# Nanobody substitutions against the lepA carrier domain

The target is the carrier domain of the hybrid PKS-NRPS synthetase lepA from Aspergillus flavus.

Target sequence: EALSLAEGELRLVWQDVLQQTAQTGRIDSRTDFFMAGGNSLLLVKLQGAIKNAYGLSIALKDLYRCSTLGRMATLIDAEK

Starting nanobody, numbered sequentially along the chain: QVQLQESGGGLVQAGGSLRLSCVASGRTSSIVIMVWFRQAPGKERKFVAAIPNNVIEYAESVKGRFTISRDNAKNTVHLQMNSLKPEDTAVYYCHSRFQYAKDGYWGKGTQVTVSS

Modelled complex:
């Protein structure tokens, strides 16, 4: 099951925020940030990490609404 | 105007080794993500290895044989490829995202050919 380029890049950003390795859990397109160990504090860190990696300032409410890897990657692509 | 330049490809016998480099030049901020992809003839481009800040990731087919590393001071990433197999034959591309940059960048690719 292959991720798109956008999903693959975002997964790497998620892993840095969640401090997961590829060996400790599988993050696929349907994985929800909060079910993967995220919380409100880590979402704020993710917001900053997205700005760092993509140069985009995405509102927290939009990250909450699009909290799966696939939907969040789509949101980021649309904001570009 | 960022440019990525791959180097280190070539022809090698199965079991051999090659070391690829990807050098970023131009007006660059720090590398946030560097990814190696490869594309075999007639196939789609596939993930090989990635290096963000803390977590290194490899495609299953290359684990134990390939090692990715980076030198942030030189904006350079390396891919050490050992125990090469004919199945590793492909054009290898680097792709980078830089701090606060909206765009990601691709290199032009370097050919790796592994003969049996």
């Amino acid at each position: 099951e292959a991720l798109s380029l956008a999903e693959g890049e975002l997964r790497l950003v998620w892993q840095d925020v969640l401090q997961q390795t590829a060996q400790t859990g599988r993050i696929d397109s349907r994985t929800d940030f909060f079910m993967a160990g995220g919380n409100s504090l880590l979402l704020v860190k993710l917001q900053g990490a997205i700005k760092n990696a993509y140069g985009l300032s995405i509102a927290l409410k939009d990250l909450y609404r699009c909290s799966t890897l696939g939907r969040m990657a789509t949101l980021i692509d649309a904001e570009k | 105007q960022v440019q990525l330049q791959e180097s280190g490809g070539g022809l090698v016998q199965a079991g051999g080794s090659l070391r690829l480099s990807c050098v970023a030049s131009g007006r660059t901020s720090s590398i946030v993500i560097m990814v190696w992809f490869r594309q075999a003839p007639g196939k789609e481009r596939k993930f090989v290895a990635a290096i963000p800040n803390n977590v290194i990731e490899y495609a299953e087919s290359v684990k134990g044989r390939f090692t990715i590393s980076r030198d942030n001071a030189k904006n350079t990433v390396h891919l050490q490829m050992n125990s090469l197999k004919p199945e590793d034959t492909a054009v290898y591309y680097c792709h980078s995202r830089f701090q606060y940059a909206k765009d990601g960048y691709w290199g032009k690719g370097t050919q790796v050919t592994v003969s049996s």

All structures and outcomes here are predicted; none comes from measurement.

## Trial 1: H95->K

Is there any binding benefit from H95->K in the binder's CDR3?

Prediction: Yes, a benefit. Both side chains pack against target L5, but lysine turns a hydrogen bond with target E9 into a salt bridge. Its dependable positive charge probably suits this glutamate better than mostly neutral histidine. The variant becomes the template, the best design so far, on which further substitutions are made.

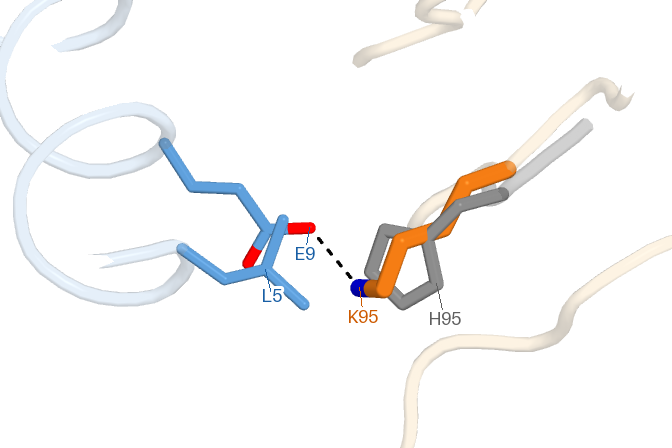
H95->K beside target L5 and E9, with the old side chain gray, the new one orange and target residues blue. Each close-up shows one of several predicted models, with close polar atoms joined by dashes; only those that persist from model to model count as bonds in the text.

## Trial 2: Y100->G

Does the CDR3 variant Y100->G bind less well than the template?

Prediction: Yes, far less well. Glycine keeps the backbone hydrogen bond to target N52 but loses tyrosine's packing against K51 and N52. Binder V32 also loses contact with N52, and gains by binder I33, R97 and K102 apparently cannot compensate.

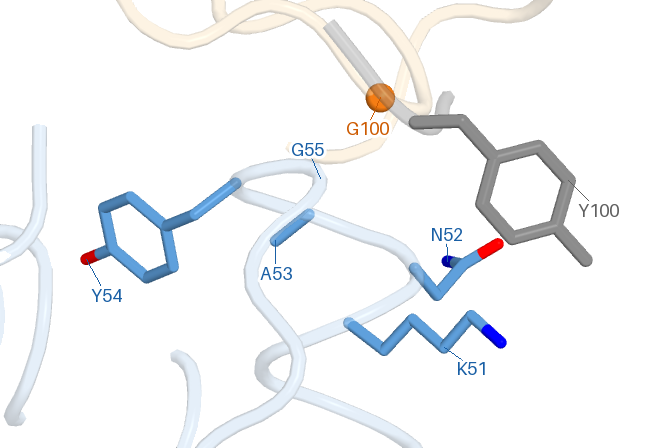
Y100->G with target K51, N52 and G55.

## Trial 3: K102->R

How does K102->R in CDR3 alter the interaction with the target?

Prediction: It leaves it essentially unaltered. Lysine rests against target L56, whereas arginine only grazes Y54 and K80; binder E57 gains packing against target L12. One long, positive side chain seems able to replace another. The template keeps K102.

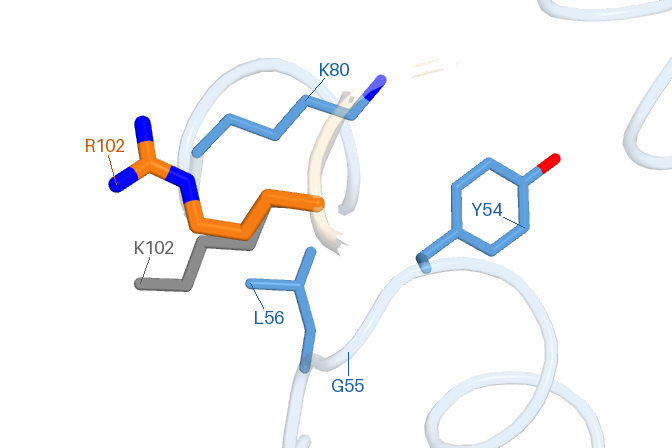
K102->R with target Y54, L56 and K80.

## Trial 4: K102->Y

Does binding benefit from K102->Y at the same position?

Prediction: No, it is a large liability. The variant has no reliable placement on the target. A rigid, uncharged ring may fit poorly where flexible lysine meets target L56.

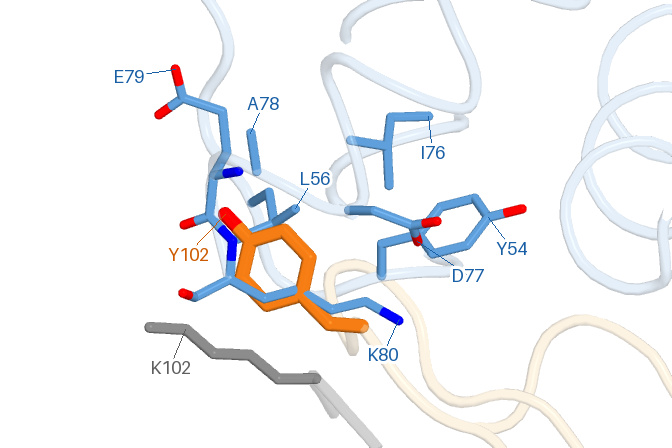
K102->Y overlaid on the template's pose, near target Y54, L56 and K80.

## Trial 5: K102->H

Does the K102->H variant bind less well than the template?

Prediction: Yes, much less well. Its pose is also uncertain. Both rings fare badly while arginine is tolerated, suggesting that this position needs flexibility, positive charge or both.

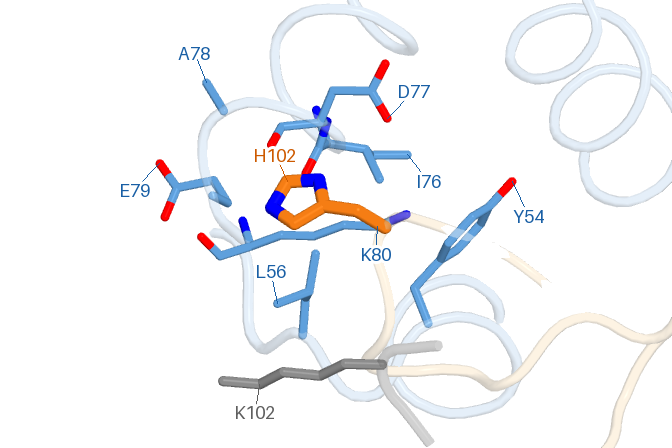
K102->H overlaid on the template's pose, near target Y54, L56 and K80.

## Trial 6: R97->M

What does R97->M in CDR3 do to the interaction?

Prediction: It greatly diminishes it, leaving no dependable pose. Arginine packs against target E9 and Y54, forms a salt bridge with E9 and hydrogen-bonds to the A53 backbone. Methionine cannot supply those polar links, which probably outweigh any repulsion between arginine and nearby target K80.

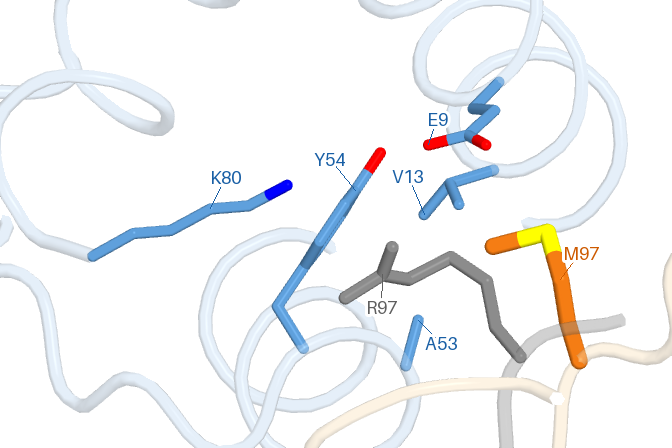
R97->M with target E9, A53, Y54 and K80.

## Trial 7: Y100->T

Is any binding benefit gained from Y100->T in CDR3?

Prediction: None; it is a severe liability. The binding geometry becomes uncertain. Threonine retains a hydroxyl but is probably too short to cover target K51 and N52 as tyrosine does.

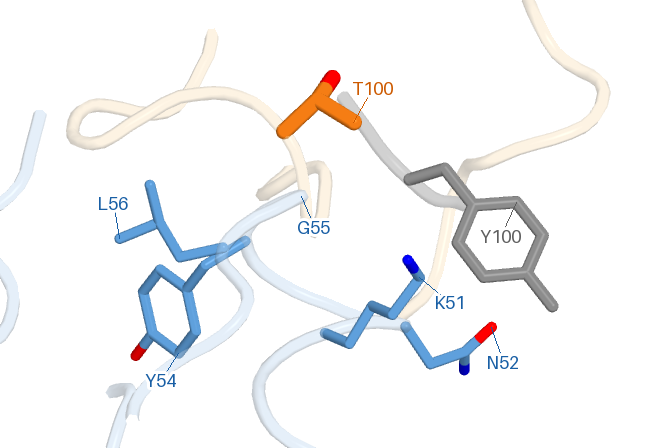
Y100->T overlaid on the template's pose, near target K51 and N52.

## Trial 8: V32->T

Does the CDR1 variant V32->T bind less well than the template?

Prediction: Yes, less well. Both residues pack against target N52 and A53, so the contacts alone do not explain the loss. Threonine resembles valine in shape, but partly burying its hydroxyl may be costly.

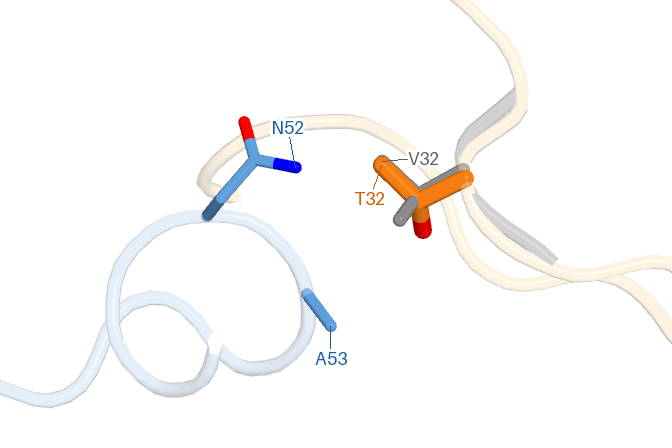
V32->T with target N52 and A53.

## Trial 9: R97->L

How does R97->L in CDR3 change the interaction?

Prediction: It diminishes it sharply. No trustworthy pose emerges. Like methionine, leucine cannot reproduce arginine's polar links to target E9 and A53, so hydrophobic bulk alone appears insufficient.

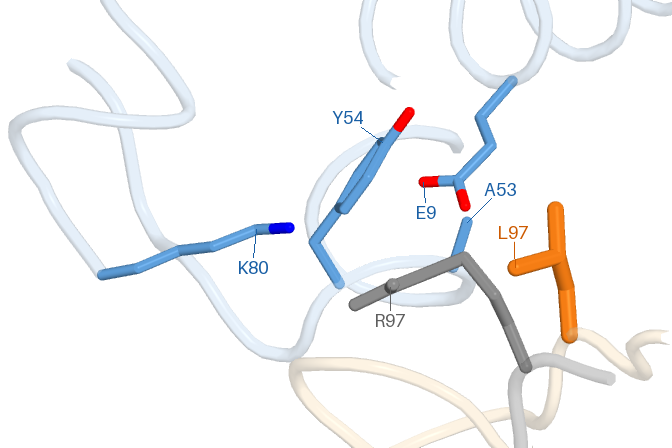
R97->L with target E9, A53 and Y54.

## Trial 10: V55->N

Is there any binding benefit from V55->N in CDR2?

Prediction: No benefit, no harm. Asparagine preserves the backbone hydrogen bond to target D16 and adds a bond to the Q15 backbone, while binder E57 gains packing against target L12. The new bond may merely replace one with water. The template keeps V55.

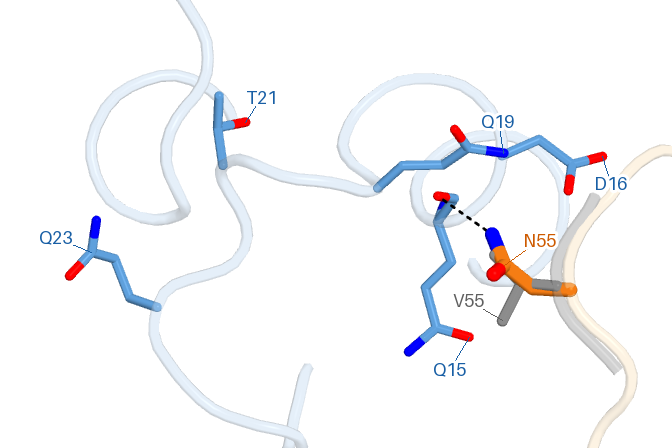
V55->N with target Q15 and D16.

## Trial 11: I33->Y

Does the CDR1 variant I33->Y bind less well than the template?

Prediction: Yes, far less well, and its position on the target is unresolved. Isoleucine only brushes target E9, L12, V13 and A53, but the space among them may be too tight for tyrosine.

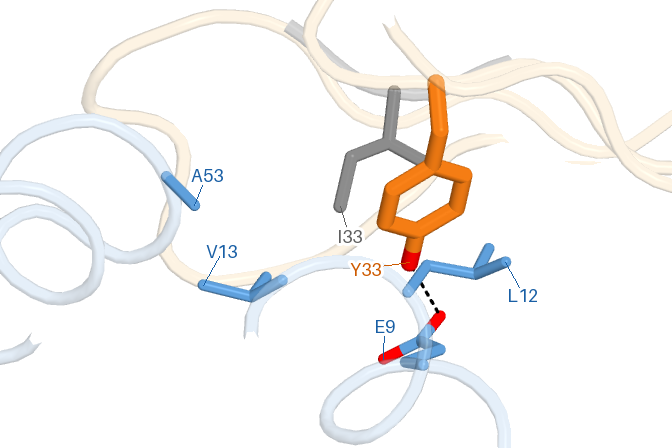
I33->Y with target E9, L12, V13 and A53.

## Trial 12: Y100->V

How does Y100->V in CDR3 affect the interaction?

Prediction: It strongly diminishes it, and the binder finds no convincing pose. Valine is hydrophobic but, like threonine, short and branched. It probably cannot replace the broad ring lying against target K51 and N52.

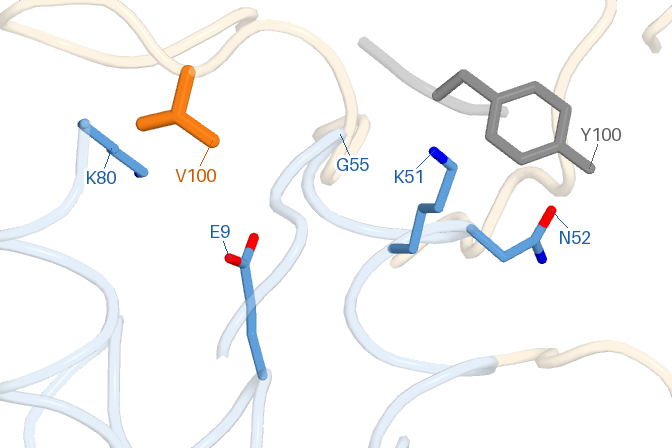
Y100->V overlaid on the template's pose, near target K51 and N52.

## Trial 13: A101->M

Does A101->M in CDR3 bring any binding benefit?

Prediction: Yes, a benefit. Alanine and methionine both make only glancing contact with target A53, Y54 and G55, so the contacts do not explain the gain. The variant, carrying K95 and M101, becomes the template.

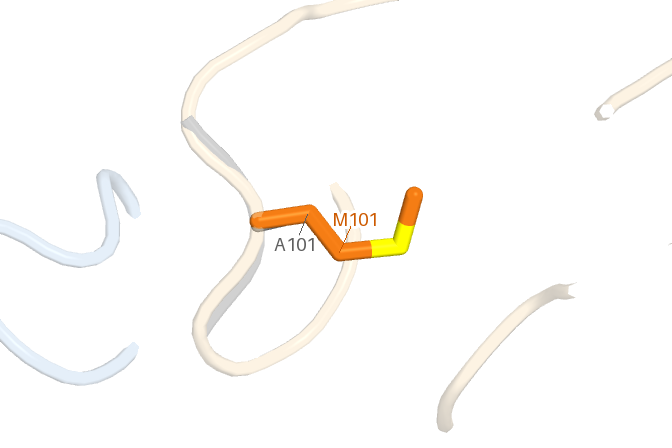
A101->M, with no target residue close enough to be drawn.

## Trial 14: Y100->K

Does the CDR3 variant Y100->K bind less well than the template?

Prediction: Yes, less well. The backbone hydrogen bond to target N52 survives, but packing against K51 and N52 disappears. Together with glycine, threonine and valine, this suggests that tyrosine's flat ring matters.

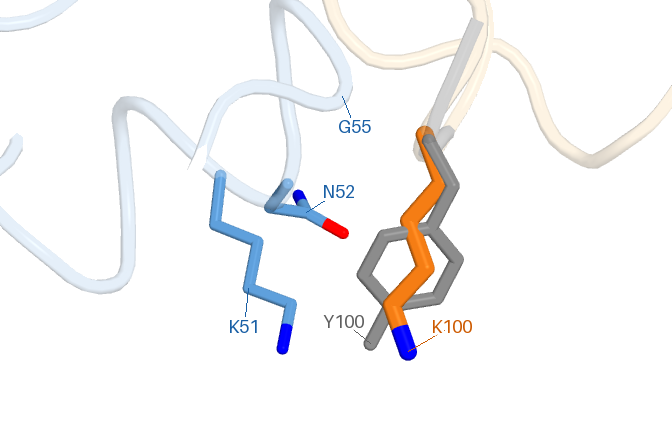
Y100->K with target K51, N52 and G55.

## Trial 15: P52->L

How does P52->L in CDR2 alter the interaction?

Prediction: It enhances it. Leucine keeps proline's contacts with target L12 and D16 and also reaches V13, probably covering this hydrophobic helix patch more fully.

Other binder residues adjust. I33 now packs against target E9, and N53 trades its backbone hydrogen bond to target D16 for a side-chain bond and packing. N54 loses its backbone bond to D16, and R97 its salt bridge with E9, so that bridge appears dispensable in this setting. The variant becomes the template.

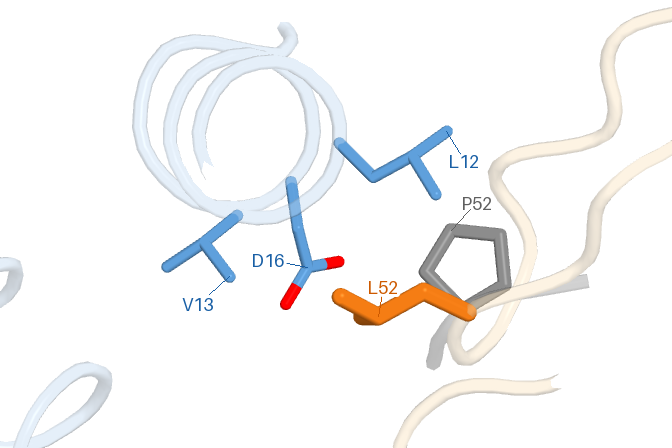
P52->L with target L12, V13 and D16.

## Trial 16: E57->D

Is there any binding benefit from E57->D in CDR2?

Prediction: Neither benefit nor harm. The shorter aspartate keeps the salt bridge with target R11 but loses packing against L12 and a hydrogen bond to Q15. The charge pairing may matter more than reach. The template keeps E57.

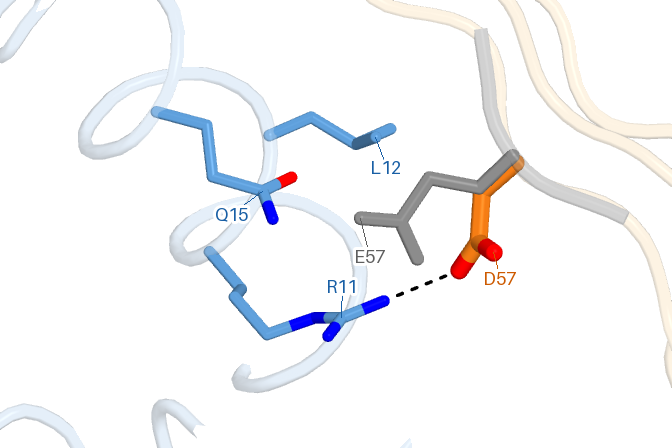
E57->D with target R11, L12 and Q15.

## The resulting design

The best design combines H95->K, A101->M and P52->L. It is predicted to bind far better than the starting nanobody, with a confidently modelled interface.

Final sequence: QVQLQESGGGLVQAGGSLRLSCVASGRTSSIVIMVWFRQAPGKERKFVAAILNNVIEYAESVKGRFTISRDNAKNTVHLQMNSLKPEDTAVYYCKSRFQYMKDGYWGKGTQVTVSS

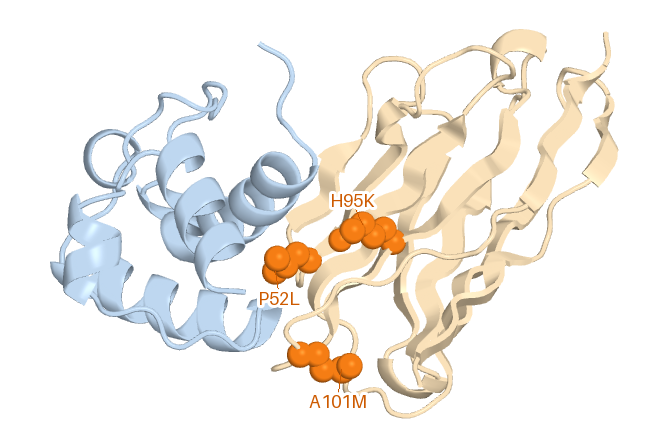
The final complex, with the target pale blue, the binder pale orange and the substituted side chains as orange spheres.

## What this target wants from a binder

Around target E9, the predictions favor lysine at binder position 95 and arginine at 97, which also reaches target A53 and Y54. They favor leucine at binder 52 over target L12 and V13. Either acidic residue at binder 57 can pair with target R11, and binder 55 accepts valine or asparagine.

Along target K51 to L56, they favor tyrosine at binder 100, valine at 32 and a long, positive side chain at 102. Methionine is preferred to alanine at binder 101, for unclear reasons. Binder F37 and W106 against target L5, N53 against D16 and Q99 against N52 also form part of the interface but go untested.

In the binder, the predictions argue against hydrophobic replacements at 97, small side chains or lysine at 100, rings at 102, tyrosine at 33 and threonine at 32.